# Fitting a nanobody to a helical patch on a DUF3861 protein

Leucine, phenylalanine and methionine side chains gain from being shielded from water, while lysines need water or a polar partner. The site considered here, on the DUF3861 domain-containing protein from Desulfobaculum bizertense, puts both kinds close together on its helices and nearby loops. A binder has to cover the oily parts without stranding the charges.

Target sequence: MKHTYRVALKELALSQKGAGRSLQFEFGSHDDVFAILERLSGNDALDEDTRAALIVGVKTLGSALLSNPKSPEMSQLLPHFKGLMMELKAVFTENP

Starting nanobody (VHH): EVQLVESGGGLVQAGGSLRLSCVASGIDIDDDVMAWYRQPPGNERDWVATIFMGFRYYADSVKGRFTVSRDNAKNTLYLQMNSLEPEDTATYYCWDSDSGIWGQGTLVTVSS

The predicted pose of the binder on its target:
Amino acid sequence: MKHTYRVALKELALSQKGAGRSLQFEFGSHDDVFAILERLSGNDALDEDTRAALIVGVKTLGSALLSNPKSPEMSQLLPHFKGLMMELKAVFTENP
Amino acid sequence: EVQLVESGGGLVQAGGSLRLSCVASGIDIDDDVMAWYRQPPGNERDWVATIFMGFRYYADSVKGRFTVSRDNAKNTLYLQMNSLEPEDTATYYCWDSDSGIWGQGTLVTVSS
């Protein structure tokens, strides 16, 4: 089972110069990210925005790092990503 | 001493299925980034699939046909290969990130 997601980043207006910039990209994942967010919603240690940022952040990062993990560009990052995920598992007390 | 041993390869007709196994010893694979690679005859090793915790990723050429999984109780990584095509013919290797080691490989031949 796979999912395809579109991530949209839109700069919010703090001044007229910053308004309207945006970036979009797509990534695939085996994970149902929304089901994961729902499953983890009972963790009272984190607010909703922080939880979403962490989960979406590691799923997008994982998509980049775990597609061909021996590639020269990604191999140096892989141990750090593993360490981050192990710490997040401890924070959520379950796999994010 | 870490050892990875692949098995399950063989000769299969196009459209068929095979399930590969990679049994690990000397390490606990539960938390590792592990991957399947394949080396077609006369070519370089190509990435096939990666598993880590809840993550699973696949090369475009195998998406929807191959499924990677693991059984932590048996310390075993699997690759279920369905709808096999002649282009899937290769020696398949499992790889473990923490040890950096490869298995010896298992040959898959898909006849047309």

Every structure here is a prediction, and the shifts in binding reflect how a computer model rates those interfaces, with nothing measured. Residues are numbered sequentially along each chain, without an antibody numbering scheme.

In the starting model, the binder's F52 and F55 in CDR2 cover the target's L66, F81 and M85. Framework residues Y37 and W47 meet the target loop from S67 to K70, and the binder's D32 and D98 form salt bridges with the target's K82. Each mutant is made from, and compared with, the best design so far, called the template.

## 1. What does proline do at position 35?

A35P ranks far lower than the starting design. The binder's A35, at the end of CDR1, only grazes the target's P69, and with proline the model cannot place the nanobody reliably. Proline removes a backbone NH and restricts the chain, so it may disturb the strand supporting the binding face.

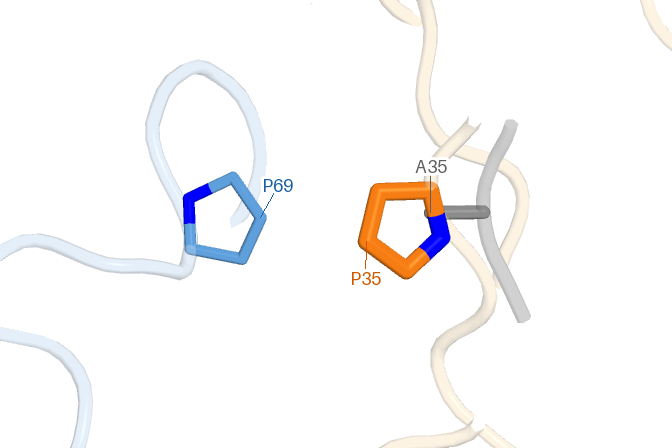
A35P near the target's P69, with the old side chain in gray, the new one in orange and target residues in blue. The close-ups each come from a single predicted structure, whose polar contacts are dashed; the discussion ignores those that don't recur across predictions.

## 2. What happens when all three CDRs change together?

D32S+R56G+S97I lands far lower than the template. Beforehand, the binder's D32 pairs with the target's K82, R56 rests against the target's H30, and S97 just brushes the target's L78. The mutant has no dependable bound structure, and the loss cannot be assigned to any one change.

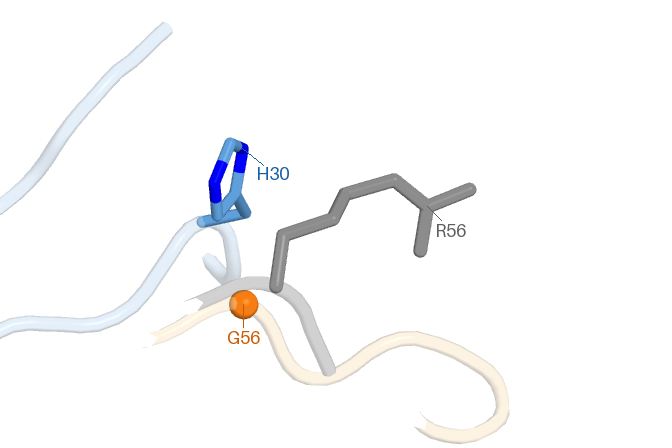
R56G beside the target's H30.

## 3. How does leucine compare with tyrosine at 57?

Y57L ranks higher and becomes the template. The CDR2 tyrosine lies across the target's G62, S63 and L66 and hydrogen-bonds to the backbone of S63. Leucine gives up that bond and the G62 contact but stays against S63 and L66. A smaller aliphatic group may sit more comfortably on this helix, though the contacts alone do not explain the gain.

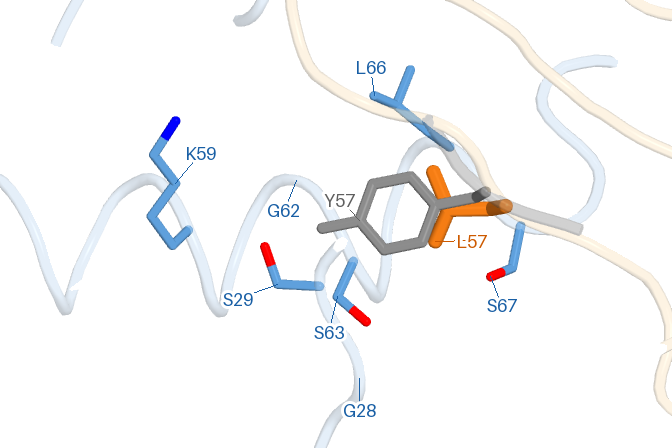
Y57L with the target's G62, S63, L66 and S67 among the surrounding residues.

## 4. How does lysine fare at position 50?

With T50K, the design ranks much lower. The binder's T50, in CDR2, touches the target's L66 and hydrogen-bonds to its backbone, whereas the lysine mutant has no trustworthy placement. A long, charged side chain probably lacks both room and water in a spot that suits threonine.

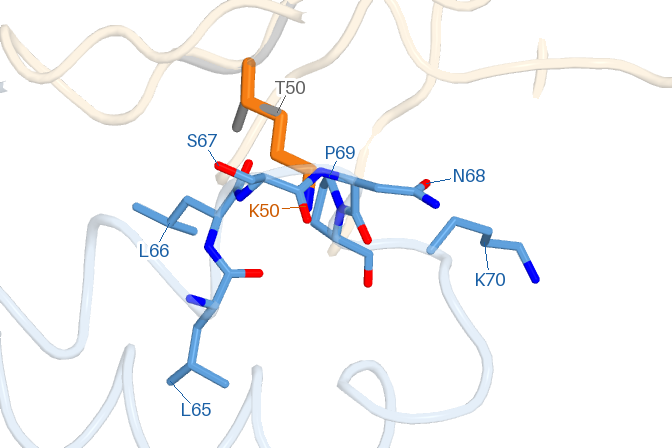
T50K laid onto the earlier design's pose, beside the target's L65 through K70.

## 5. What does an amide do in place of the acid at 32?

D32N ranks about level with the template, so the aspartate stays. In CDR1, the salt bridge to the target's K82 becomes a hydrogen bond to the same lysine. A neutral partner seems sufficient here, perhaps because the binder's D98 still supplies a negative charge.

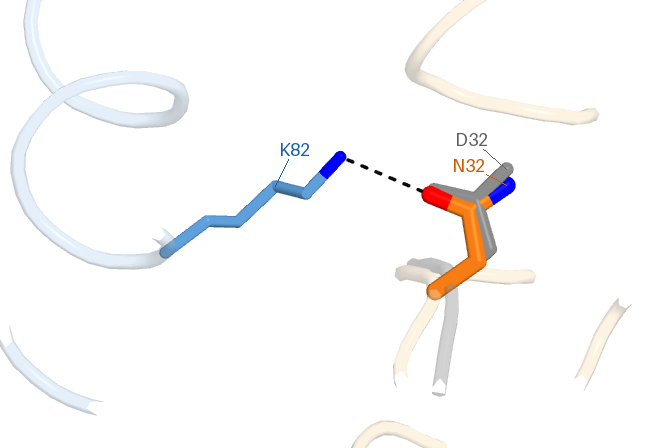
D32N facing the target's K82.

## 6. What comes of reshaping CDR1 and CDR2 at once?

V33Y+F55L+R56K falls far lower in the ranking. In the template, the binder's V33 sits against the target's L66, P69 and L78, F55 spans the target surface from K59 to M85, and R56 meets the target's H30. The mutant enlarges the first, shrinks the second and swaps the cation at the third. Its binding geometry is uncertain, and this mutant cannot separate the effects.

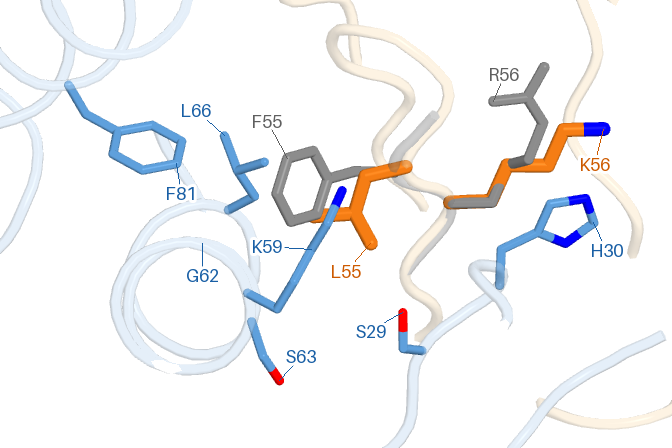
F55L and R56K laid onto the earlier design's pose, near the target's H30, K59, L66 and F81.

## 7. How do serine, arginine and leucine work together?

A35S+L57R+S97L also ranks far lower, with no reliable bound arrangement. The binder's A35 and S97 make only glancing contact with the target's P69 and L78, respectively, while L57 lies against the target's S63 and L66. Putting a charge beside L66 could be costly, but either of the other changes could be responsible too.

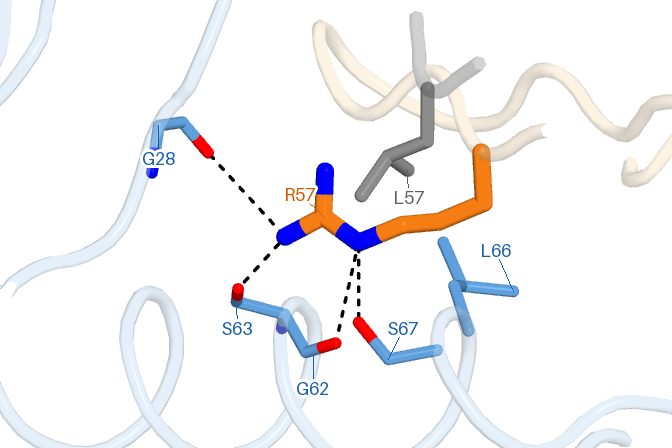
L57R near the target's G62, S63, L66 and S67.

## 8. What does a hydroxyl do at position 54?

G54S moves the design higher and is carried forward as the template. The CDR2 glycine scarcely reaches the target's H30 and D31. Serine hydrogen-bonds to the target's D31 and K59. A hydroxyl can both donate and accept hydrogen bonds, which likely suits a spot between an acid and a base.

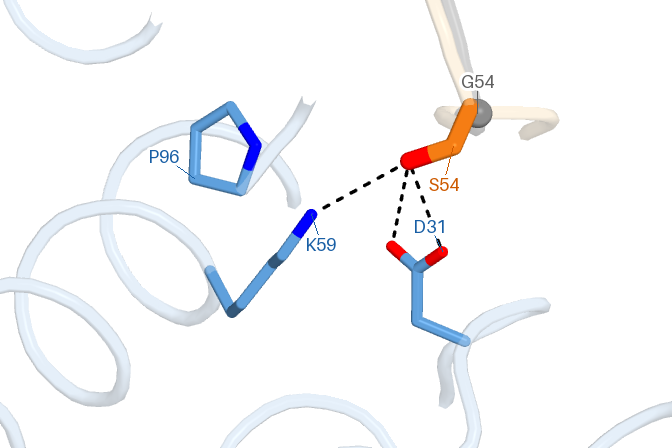
G54S near the target's D31, K59 and P96.

## 9. How does threonine compare with that serine?

S54T leaves the ranking essentially unchanged, and serine stays. Threonine keeps the hydrogen bonds to the target's D31 and K59 and also touches the target's N95. The shared hydroxyl appears to do the useful work, while the extra methyl is simply tolerated.

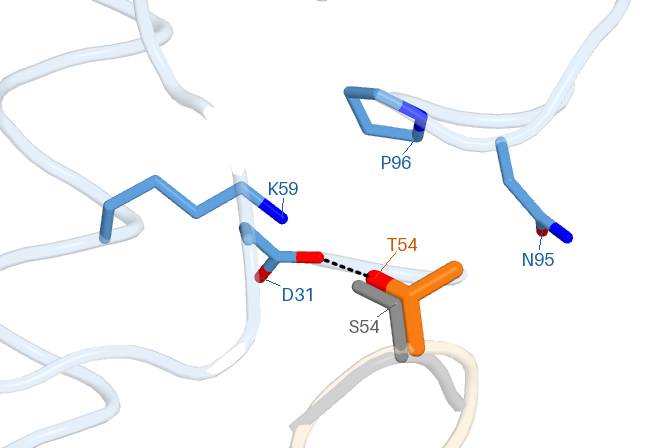
S54T with the target's D31, K59, N95 and P96.

## 10. Does the branch point matter at 57?

L57I ranks about the same, so the template keeps leucine. Isoleucine, which branches closer to the backbone, holds on to the target's L66 and trades S63 for S67. This position seems to accept either aliphatic shape.

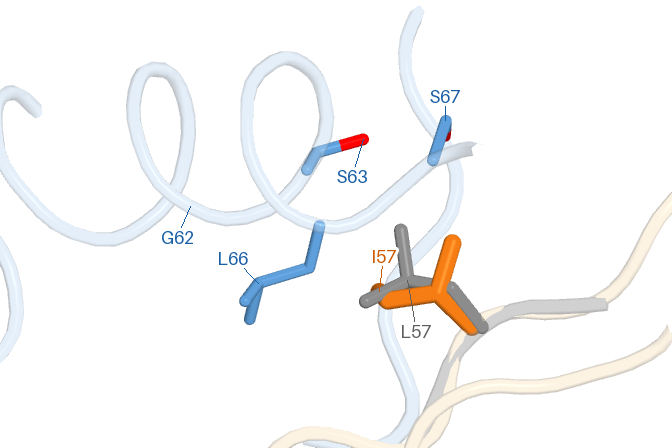
L57I alongside the target's G62, S63, L66 and S67.

## 11. What does a larger ring do at 55?

F55W ranks lower than the template. Tryptophan touches the same target residues as phenylalanine: K59, G62, L66, F81 and M85. Next door, however, the binder's S54 loses its hydrogen bond to the target's K59. The larger ring may nudge CDR2 or the lysine out of place while reaching nothing new.

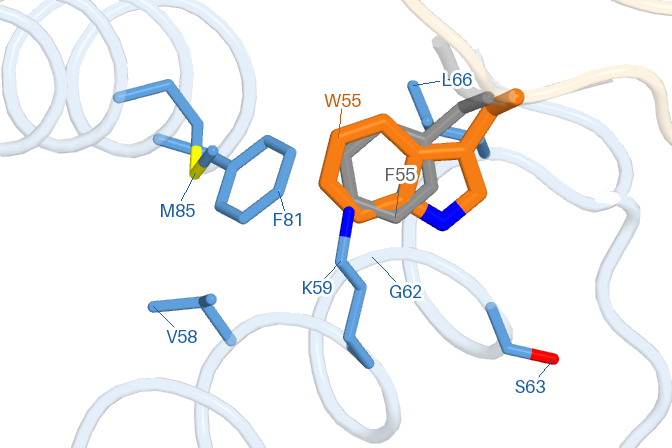
F55W among the target's V58, K59, G62, S63, L66, F81 and M85.

## 12. What does tyrosine at 33 do by itself?

V33Y alone puts the design far lower. The CDR1 valine nestles against the target's L66, P69 and L78, and with tyrosine the model finds no convincing complex. The ring is probably too bulky for that space. This change could account for the result of mutant 6, leaving the individual effects of F55L and R56K unknown.

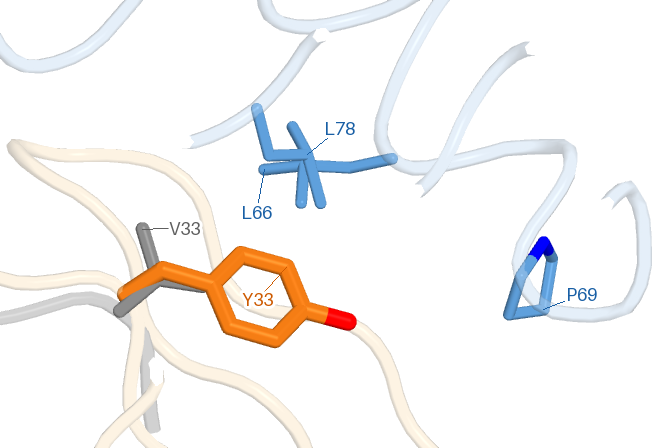
V33Y beside the target's L66, P69 and L78.

## 13. How does serine compare with the acid at 98?

D98S ranks roughly even with the template and is not kept. The CDR3 salt bridge to the target's K82 gives way to a hydrogen bond, and the binder's S97 now bonds to that lysine too. As with D32N, neutral polar groups seem able to replace one acid while the other remains.

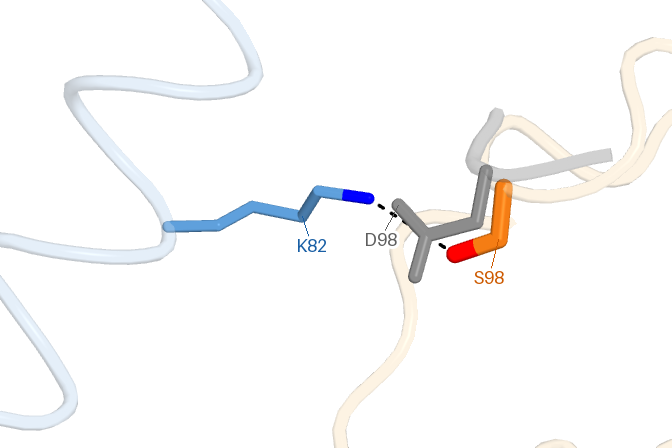
D98S facing the target's K82.

## 14. What does reversing the charge at 56 do?

For R56D, the ranking is lower. The CDR2 arginine leans on the target's H30, and aspartate keeps that contact while adding a hydrogen bond, so the contacts do not explain the drop. One possibility is that a negative charge is unwelcome near the target's D31.

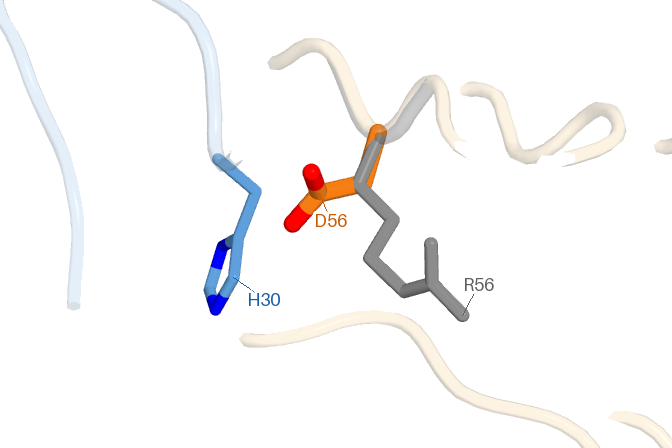
R56D next to the target's H30.

## 15. How does a hydrophobic side chain fare at 54?

S54L ranks far lower. Leucine presses against the target's D31 but cannot make serine's hydrogen bonds to D31 and K59, and a new contact between the binder's W95 and the target's L78 does not make up the difference. Glycine lacks those bonds too, so leucine may carry the further cost of crowding charged groups and shielding them from water.

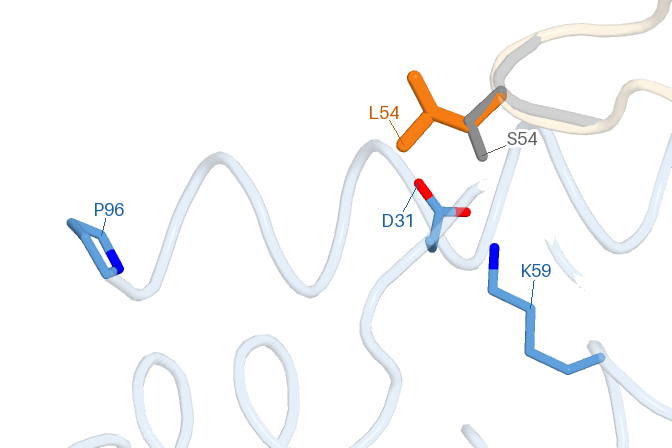
S54L near the target's D31, K59 and P96.

## 16. What do two aliphatic swaps and an added acid do?

V33I+L57V+G100D ranks higher, making it the new template. The binder's I33 keeps the target's L66 and L78 but lets go of P69, and V57 touches the target's L66 and S67 in place of S63 and L66. In CDR3, where G100 has no lasting contact, D100 forms a salt bridge with the target's K70. That charge pair is a plausible contributor, but none of these changes is tested alone, so the gain belongs to the set.

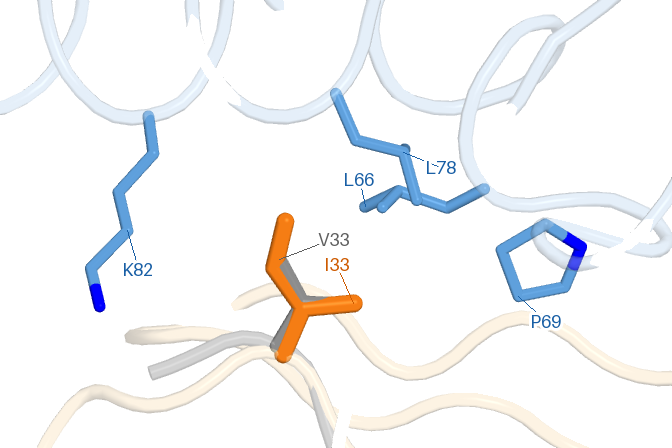
V33I with the target's L66, P69, L78 and K82.

## 17. What does a positive charge do at 54?

S54K sends the design lower. Serine's hydrogen bonds to the target's D31 and K59 disappear, and the lysine reaches the target's N95 and comes close to the target's R39. Repulsion from that arginine probably adds to the cost of the lost bonds. The binder's K63 also gains a contact with the target's M1, without rescuing the result.

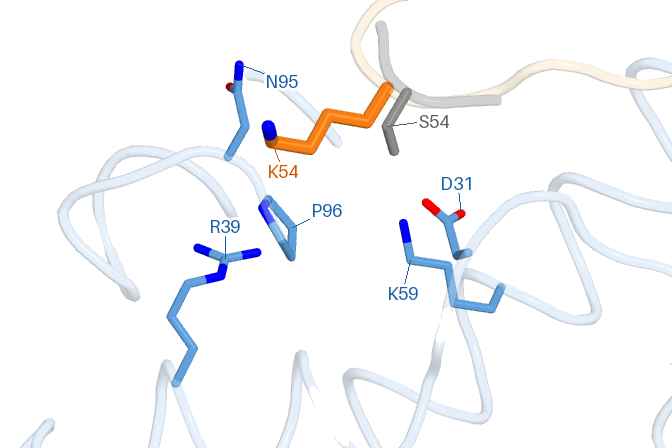
S54K among the target's D31, R39, K59, N95 and P96.

## 18. How does threonine at 54 fare on this template?

S54T again ranks neither clearly higher nor lower, and serine is retained. Threonine preserves the hydrogen bonds to the target's D31 and K59 and adds contact with N95. The same result on a different template supports the idea that either small hydroxyl side chain serves.

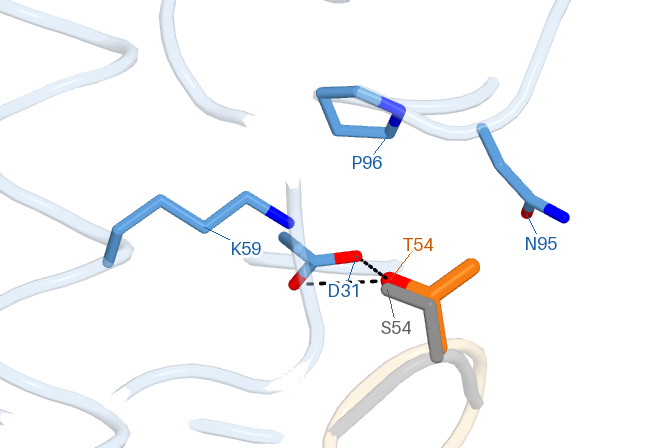
S54T on this template, with the target's D31, K59, N95 and P96.

## 19. Does the length of the acid at 98 matter?

D98E ranks about where the template does, so aspartate remains. The longer glutamate keeps the salt bridge with the target's K82, and the binder's W95 picks up contact with the target's L78. The flexible lysine can presumably meet either acid.

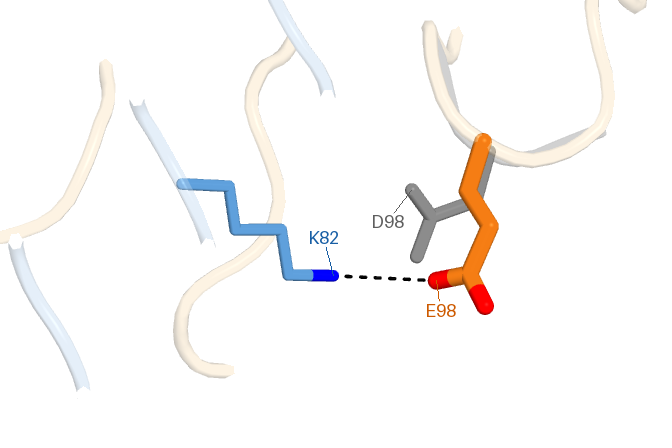
D98E facing the target's K82.

## What does this target want from a binder?

The best design is mutant 16, which differs from the start by V33I+G54S+Y57V+G100D. It ranks far higher than the starting nanobody in predicted binding, and its modelled interface is confident.

Final sequence: EVQLVESGGGLVQAGGSLRLSCVASGIDIDDDIMAWYRQPPGNERDWVATIFMSFRVYADSVKGRFTVSRDNAKNTLYLQMNSLEPEDTATYYCWDSDSDIWGQGTLVTVSS

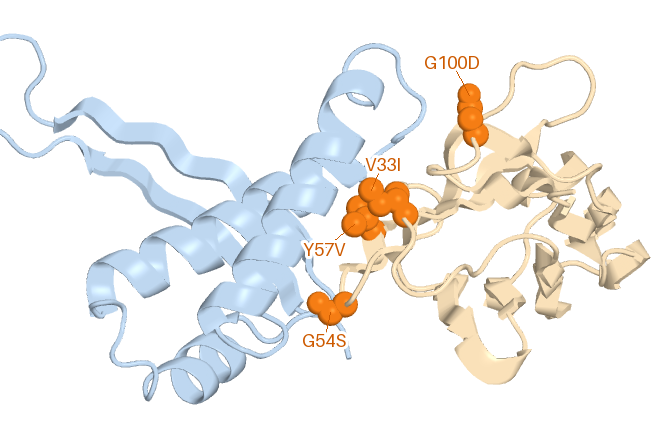
The whole final complex, with the target in pale blue, the binder in pale orange and side chains that differ from the start as orange spheres.

The predictions favor closely fitted hydrophobic cover for the target's L66, L78, F81 and M85. The binder's F52 and F55 supply the rings, with phenylalanine preferred over tryptophan at 55. Position 33 suits valine or isoleucine, and 57 a compact aliphatic residue. The binder's T50 bonds to the backbone of the target's L66, while Y37, W47, W95 and W102, never varied here, hold the target's S67 to K70 loop.

Around that center, the model prefers polar partners for the target's charges. Serine or threonine at binder position 54 links the target's D31 and K59. The target's K82 is met by acids at binder positions 32 and 98, either of which can give way singly to the neutral polar residue tried there. The binder's D100 pairs with the target's K70, though its separate value is untested.

The predictions argue against tyrosine at binder position 33, proline at 35, lysine at 50, leucine or lysine at 54, and aspartate in place of R56. They favor side chains sized to the oily center, with a small hydroxyl where the target's opposite charges meet.